# Designing a nanobody against a winged helix-turn-helix protein

The target is a winged helix-turn-helix domain-containing protein from Halorutilus salinus.

Target sequence: MSEAETKGDTEPYAEDSVLTAVFGNHAEPKILAALLSEPDQDMNVTRIAELAGVSRKTVYEHLDRFVELGLVEQPREVAGSKMYVIDTEDDAAEKLADFEWGMIDRVAELRE

Starting nanobody, numbered sequentially along the chain: QVQLVETGGGLVQAGGSLRLSCAASGRSIRFVAVAWFRQAPGTEREFVALIKPGGSTYYADSVKGRFVISRDNDKNMAYLQMNSLKSEDTAIYYCGAMGPSSFGDISDPEKYDYWGQGTQVTVSS

This is the structural model for those sequences.
């Protein structure tokens, strides 16, 4: 019995993300792309680092600022780990997602 | 867990109108594109319309000018207003959701992470 394969299991999501294509391979767009990719599920720092393709130290350096700016919800603790998620009720977070979606076709054309 | 439920299907005469609703539960749709697809017997599921989080819309050529997709993020709903219905619009209509991690062709059903169970629209002469 085989399970259906899932997309992109072995590489960081943010490496090929729209935000990194537009703004460059920097920590901030990578971390934001990771958070926007799973807006329904809070994540610990290890998972964010995995999706963003950056170190856990780098994620820590930026997360508090995103929380303070309101892009990321105040973290909750689950079993001793802080859990982070994009603030889906924040207008700026929504506009960032709109920007990402609006650029998908243009980024795809550049990569051809 | 995310669930999508379509409502508003039914029987309508050609030239008439129907409004389909797609209710999402468990998750906000603010950050996903929502699309409608349809499938008639003996055919593949075909793209009808998509609305991005910011409100930009895309339509299949066969429905442009007759169908209007919309969303209400506060109510976690998307809608398909179908006007000037034709017999060839008869199908099961499905709503689907595509997240940003599923980059790809909006007309490809495999790029959608979530689907509803479908609602039947029947257009009679």
């Amino acid at each position: 019995m085989s399970e259906a394969e899932t997309k992109g299991d072995t590489e960081p999501y943010a490496e090929d993300s729209v935000l990194t294509a537009v703004f460059g391979n920097h920590a901030e767009p990578k971390i934001l792309a990771a958070l926007l990719s799973e807006p329904d599920q809070d994540m610990n720092v290890t998972r964010i680092a995995e999706l963003a393709g950056v170190s856990r130290k780098t994620v820590y350096e930026h997360l508090d600022r995103f929380v303070e700016l309101g892009l990321v919800e105040q973290p909750r603790e689950v079993a001793g780990s802080k859990m982070y998620v994009i603030d889906t009720e924040d207008d700026a977070a929504e506009k960032l997602a709109d920007f990402e979606w609006g650029m998908i076709d243009r980024v795809a054309e550049l990569r051809e | 867990q995310v669930q999508l439920v379509e409502t508003g299907g039914g029987l309508v005469q050609a030239g008439g109108s129907l409004r389909l609703s797609c209710a999402a539960s468990g998750r906000s749709i603010r950050f996903v594109a929502v699309a409608w697809f349809r499938q008639a017997p003996g055919t593949e599921r075909e793209f009808v319309a998509l609305i991005k989080p910011g409100g930009s819309t895309y339509y299949a050529d066969s429905v442009k000018g007759r169908f209007v997709i919309s969303r209400d993020n506060d109510k976690n709903m998307a809608y398909l207003q179908m006007n000037s219905l034709k017999s060839e619009d008869t199908a099961i209509y499905y709503c689907g959701a595509m997240g940003p991690s599923s980059f790809g062709d909006i007309s490809d059903p495999e790029k959608y992470d979530y689907w509803g169970q479908g609602t039947q629209v029947t257009v009679s002469s």

All structures and binding effects here are computed, not measured.

## 1. Ser102Phe

Problem: What does Ser102Phe do in the nanobody's CDR3?

Solution: Predicted affinity is lower. Ser102 has no stable target contact, and the mutant has no reliable pose, so contacts cannot explain the loss. The starting design remains the incumbent.

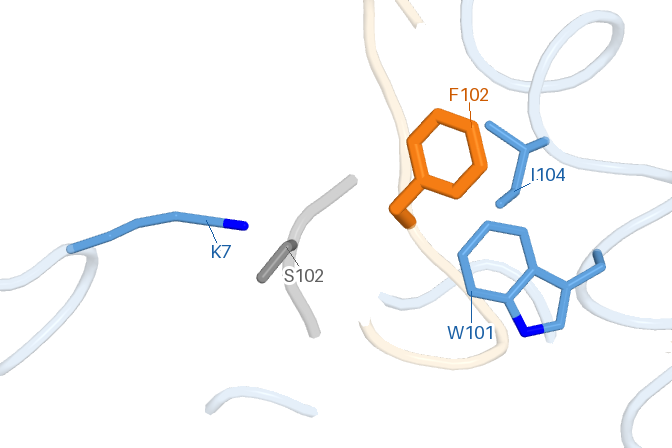
Ser102Phe overlaid on the earlier pose near target Trp101 and Ile104, with the old side chain gray, the new orange and target residues blue. The close-ups each come from a single predicted structure, whose polar contacts are dashed; some don't hold up in repeat predictions, and the text doesn't count them.

## 2. Phe103Val

Problem: How does the neighbouring mutation, Phe103Val, fare?

Solution: It is predicted to impair binding. Phe103 rests against target Ile104, which shorter valine may struggle to reach, though the mutant's placement is uncertain.

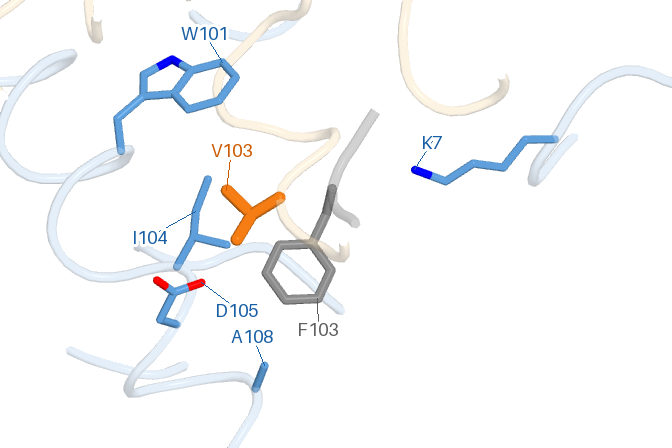
Phe103Val overlaid on the earlier pose near target Trp101, Ile104 and Asp105.

## 3. Phe31Leu

Problem: What follows from Phe31Leu in CDR1?

Solution: The modelled interface deteriorates. Phe31 nestles among target Leu36, Pro39, Ile86, Thr88, Ala93, Glu94 and Ala97. No dependable pose emerges for leucine, which probably fills this largely nonpolar pocket less well.

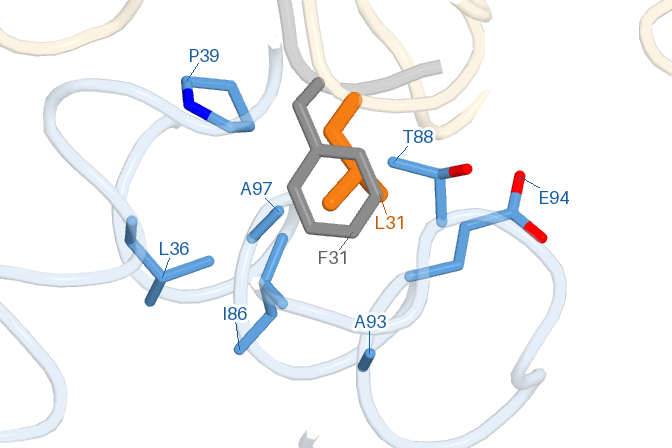
Phe31Leu with target Leu36, Pro39, Ile86 and Ala97.

## 4. Gly54Lys

Problem: How does adding a charge to CDR2 through Gly54Lys affect binding?

Solution: Predicted affinity is essentially unchanged. A backbone hydrogen bond to target Asp98 gives way to packing and a salt bridge with that residue. Binder Pro100 and Ser101 gain contacts, while binder Phe31 loses target Ala93. These shifts may cancel, and the incumbent stays.

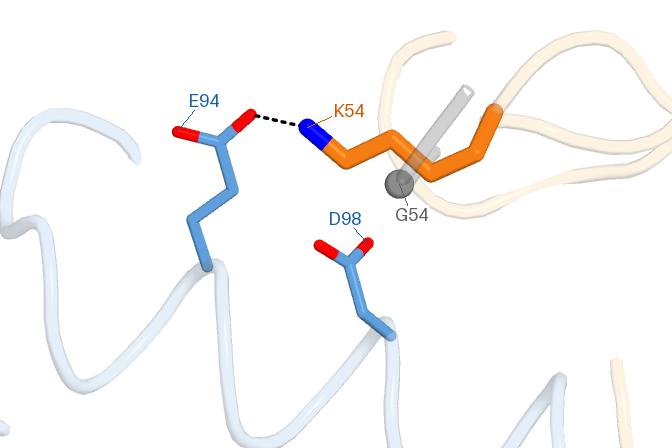
Gly54Lys with target Glu94 and Asp98.

## 5. Gly99Ala

Problem: What difference does one methyl group, Gly99Ala, make in CDR3?

Solution: Predicted affinity is much higher, and this mutant becomes the incumbent. Gly99 only grazes target Trp101, and alanine only grazes Trp101 and Ser37. Elsewhere, binder Val32 meets target Pro39, binder Phe103 meets target Asp105, and binder Arg30 switches its salt bridge from target Glu94 to Glu89. Alanine restricts backbone freedom, so it may work by steadying the loop.

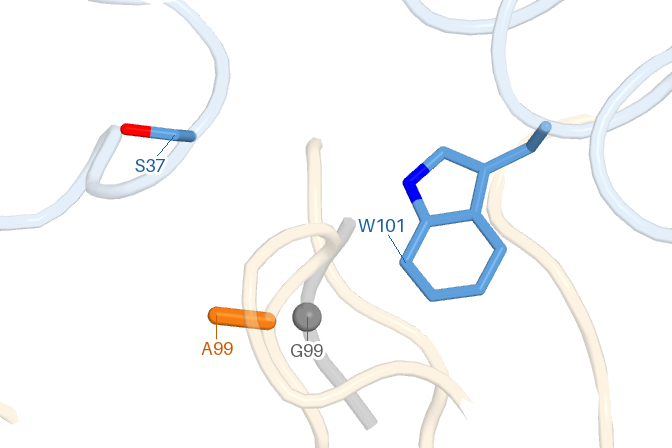
Gly99Ala with target Ser37 and Trp101.

## 6. Gly104Thr

Problem: With Ala99 carried forward, what does Gly104Thr do in CDR3?

Solution: The modelled interface deteriorates sharply. Gly104 makes no lasting target contact, and the mutant cannot be placed reliably. The loop may need a backbone shape that branched threonine resists.

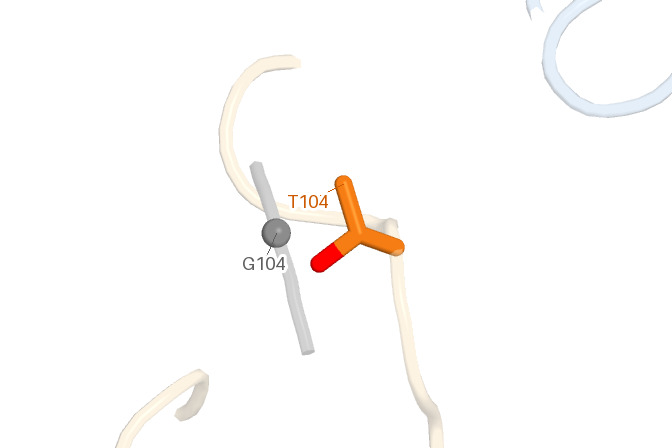
Gly104Thr, with no target residue close enough to draw.

## 7. Phe31Leu

Problem: How does Phe31Leu behave alongside Ala99?

Solution: It is predicted to impair binding severely. Leucine keeps most pocket contacts but loses target Leu36 and the backbone hydrogen bond to target Trp101. Binder Arg30, Val32 and Lys52 also lose contacts, suggesting that the larger ring seats the surrounding loops.

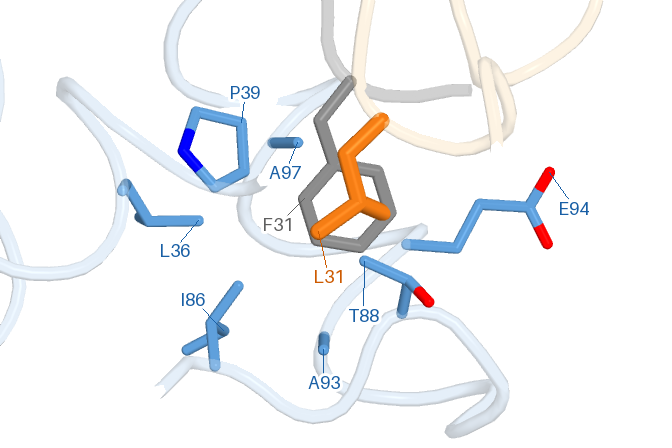
Phe31Leu with target Leu36, Pro39, Ile86 and Ala97.

## 8. Phe103Val

Problem: What is the effect of Phe103Val on this incumbent?

Solution: Predicted affinity is far lower. Phe103 now lies across target Trp101, Ile104 and Asp105. Valine again yields no trustworthy pose, consistent with this helical surface needing a broad side chain.

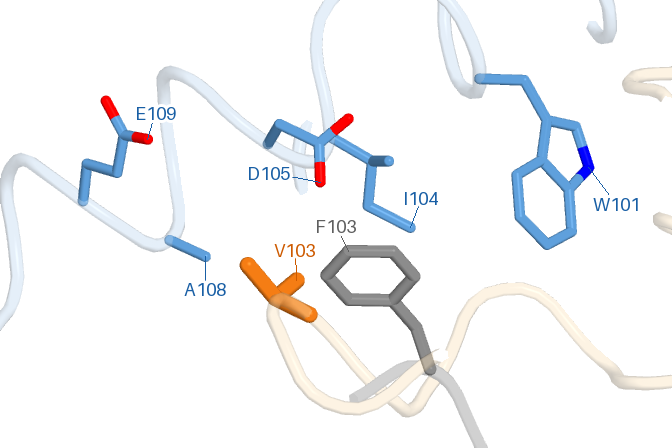
Phe103Val overlaid on the earlier pose near target Trp101, Ile104 and Asp105.

## 9. Ser28Asp

Problem: How does CDR1 respond to Ser28Asp?

Solution: The modelled interface deteriorates greatly. Serine brushes target Thr88, whereas Asp28 makes a backbone hydrogen bond to target Asp40. Binder Phe31 loses target Ile86 and Ala93, and binder Val32 loses target Pro39. A negative charge near this acidic surface may displace the loop.

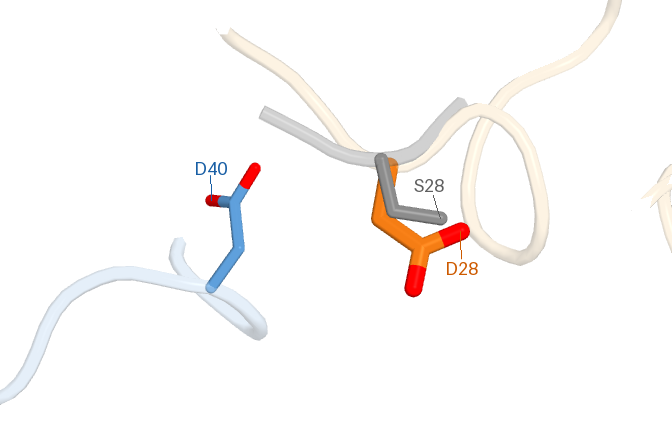
Ser28Asp near target Asp40, with the old binder overlaid on the new pose.

## 10. Ser102Phe

Problem: What does Ser102Phe do in the Ala99 background?

Solution: Predicted affinity is much lower. Once more, serine has no persistent target contact and the mutant has no credible pose. Crowding by the ring is possible, but the contacts do not establish it.

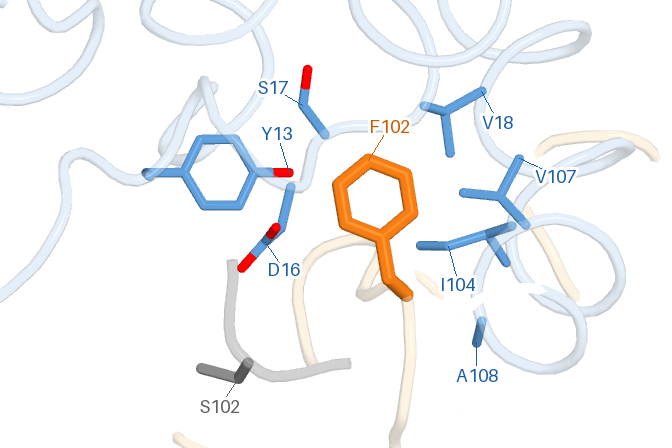
Ser102Phe overlaid on the earlier pose near target Tyr13, Val18 and Ile104.

## 11. Ser101Gly

Problem: What happens when Ser101Gly removes a CDR3 side chain?

Solution: The mutation is predicted to impair binding heavily. Ser101 sits against target Tyr13 and Ser37, hydrogen bonding to the Ser37 backbone through both its hydroxyl and its own backbone. Glycine lacks that hydroxyl and may loosen the loop, though its pose is unresolved.

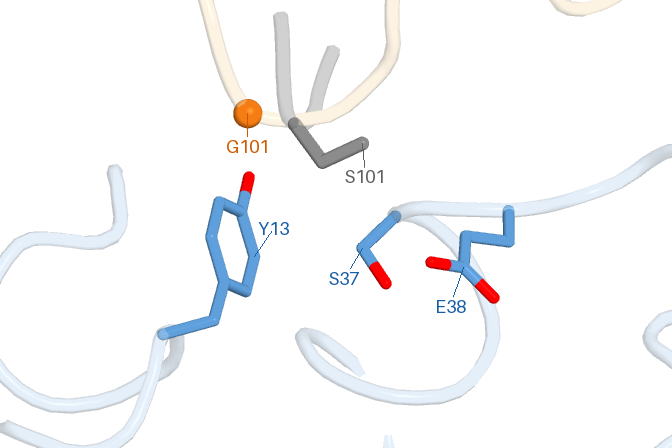
Ser101Gly overlaid on the earlier pose near target Tyr13 and Ser37.

## 12. Met98Val

Problem: How does Met98Val fare in CDR3?

Solution: The modelled interface deteriorates markedly. Methionine lies against target Trp101, which shorter valine hardly reaches. Binder Arg30 regains target Glu94, but binder Val32 and Phe103 lose target Pro39 and Asp105, respectively. Side-chain length seems to matter here.

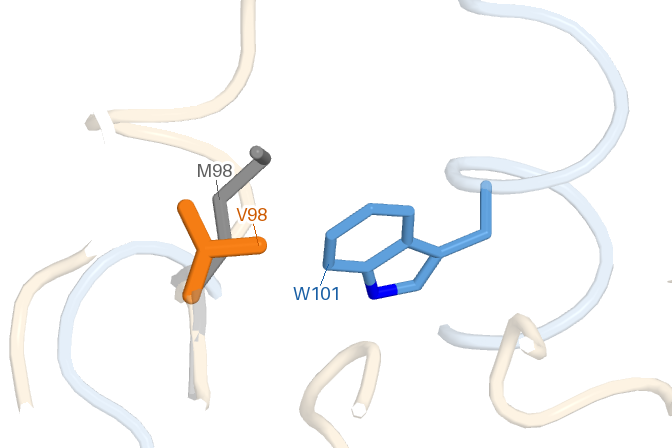
Met98Val with target Trp101.

## 13. Gly54Lys

Problem: What does Gly54Lys do when combined with Ala99?

Solution: Predicted affinity is far lower. Glycine's backbone bonds to target Asp98, while the lysine mutant has no reliable pose. The contacts do not explain why a previously neutral mutation is costly here, but its effect appears to depend on the background.

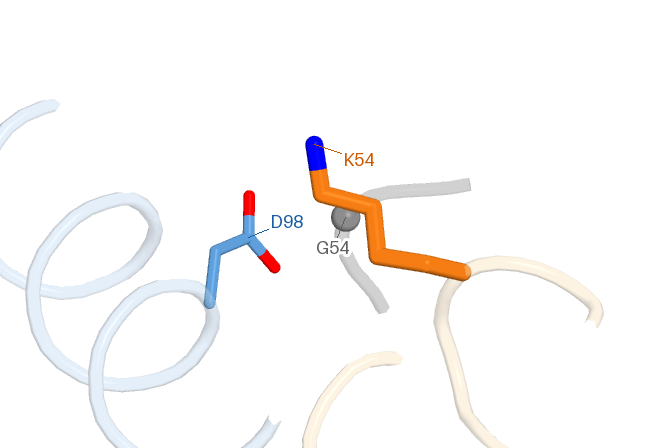
Gly54Lys with target Asp98.

## 14. Ser28Arg

Problem: What about a positive charge in CDR1, through Ser28Arg?

Solution: It is predicted to impair binding. Arginine turns a glancing contact with target Thr88 into packing and forms a salt bridge with target Glu89. Binder Arg27 and Arg30 also gain salt bridges, but binder Val32 loses target Pro39. As with aspartate, a larger, charged residue may unsettle the loop's packing.

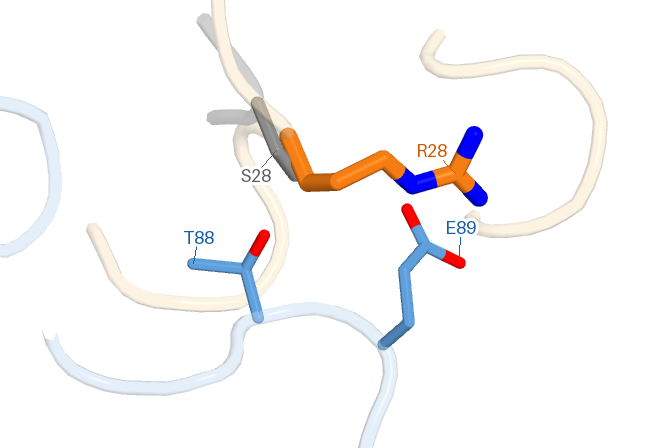
Ser28Arg with target Thr88 and Glu89.

## 15. Tyr114Arg

Problem: How does Tyr114Arg affect the end of CDR3?

Solution: Predicted affinity is substantially lower. Tyrosine both packs against and hydrogen bonds to target Asp40, while arginine offers only a salt bridge. Binder Val32 and Phe103 lose contacts too, suggesting that charge pairing cannot replace the ring's fit.

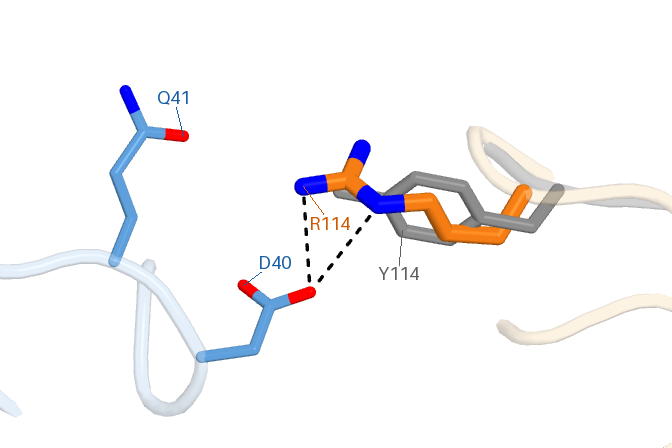
Tyr114Arg with target Asp40 and Gln41.

## 16. Arg27Asn

Problem: What does Arg27Asn change in CDR1?

Solution: The modelled interface deteriorates steeply, although binder Arg30 regains target Glu94. Arg27 touches target Asp40 and Val85 and forms a salt bridge with target Glu73. Asparagine keeps only Asp40, probably because it lacks both the reach and the charge.

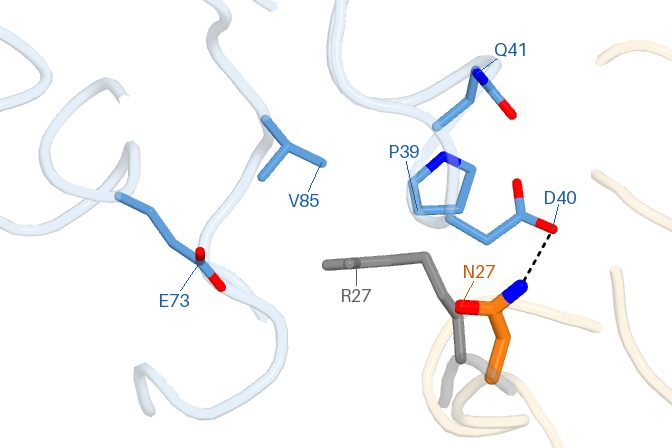
Arg27Asn with target Asp40, Glu73 and Val85.

## 17. Ser101His

Problem: How does a ring, introduced by Ser101His, suit CDR3?

Solution: It is predicted to impair binding strongly. Histidine keeps target Tyr13 and one hydrogen bond to target Ser37, but loses the Ser37 packing and backbone-to-backbone bond. Binder Arg30 and Val32 also lose contacts. Together with the glycine mutant, this suggests a close fit for a small, polar side chain.

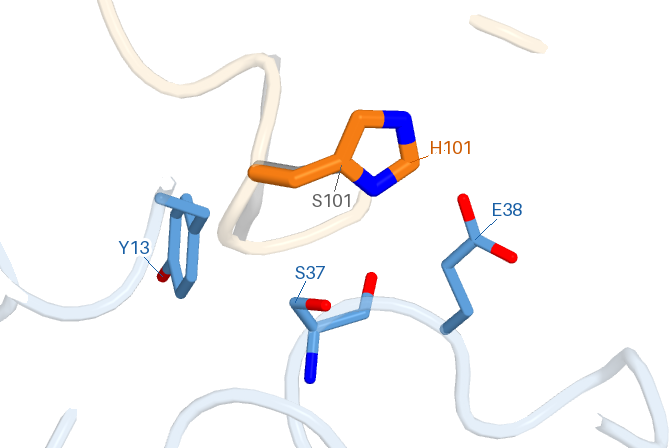
Ser101His with target Tyr13 and Ser37.

## 18. Pro53Gln

Problem: What is the result of Pro53Gln in CDR2?

Solution: Predicted affinity is much lower. Proline's ring rests on target Trp101. Flexible, polar glutamine may sacrifice both that packing and loop rigidity, though the mutant's pose is too uncertain to tell.

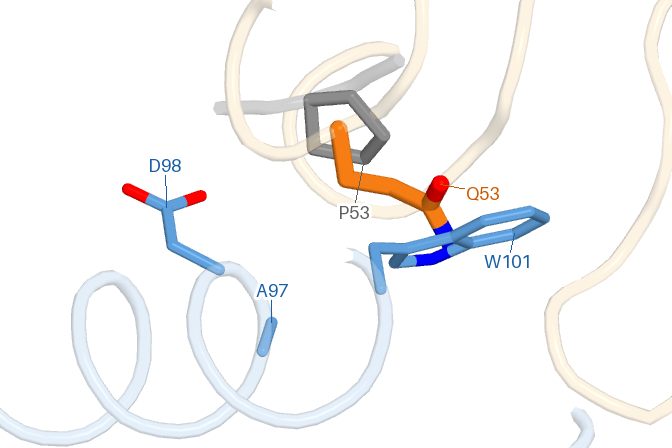
Pro53Gln overlaid on the earlier pose near target Ala97, Asp98 and Trp101.

## 19. Val32Phe

Problem: What does Val32Phe do in CDR1?

Solution: The modelled interface improves, and this mutant becomes the incumbent. Valine touches only target Pro39, while phenylalanine covers Pro39 and Asp40. Binder Arg27 gains a salt bridge to target Asp42, and binder Arg30 returns from target Glu89 to Glu94. The broader ring plausibly secures this target loop.

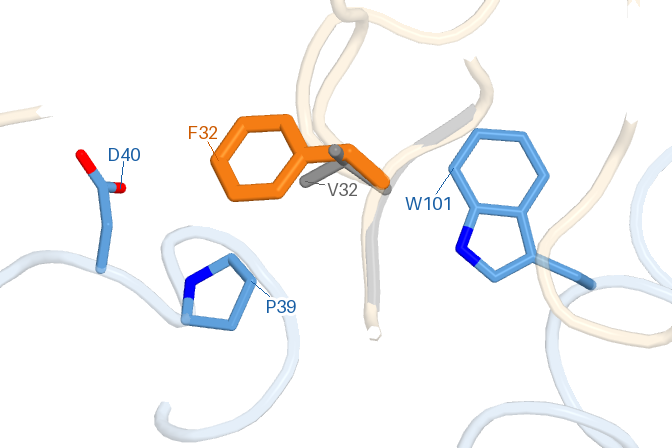
Val32Phe with target Pro39, Asp40 and Trp101.

## What the target wants from a binder

The best design carries Val32Phe+Gly99Ala. Its predicted affinity is much higher than the starting design's, and its interface is modelled with confidence.

Final sequence: QVQLVETGGGLVQAGGSLRLSCAASGRSIRFFAVAWFRQAPGTEREFVALIKPGGSTYYADSVKGRFVISRDNDKNMAYLQMNSLKSEDTAIYYCGAMAPSSFGDISDPEKYDYWGQGTQVTVSS

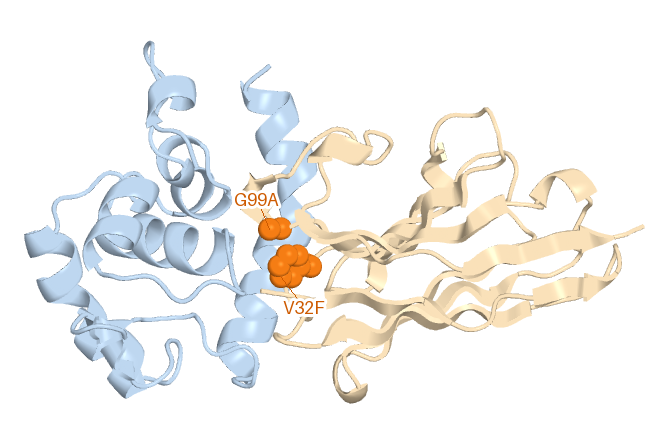
The final complex, with the target pale blue, the binder pale orange and the changed side chains as orange spheres.

The predictions favor aromatic rings at four binder positions: Phe31 in the pocket around target Leu36 and Ile86, Phe32 over target Pro39 and Asp40, Phe103 across target Trp101 and Ile104, and Tyr114 against target Asp40. Target Trp101 is a hub, also surrounded by binder Ala33, Lys52, Pro53, Met98 and Pro100. There, the predictions favor keeping the proline at 53 and the long methionine at 98.

Positive side chains at binder Arg27, Arg30 and Lys52 pair with the target's acidic residues, and small, polar Ser101 bonds to the backbone of target Ser37. Alanine is favored over glycine at binder position 99, probably for loop shape.

The predictions argue against shrinking the packing residues or enlarging binder Ser28, Gly54, Ser101, Ser102 and Gly104. None of the mutations that introduce a charge improves predicted binding, even when it creates a salt bridge.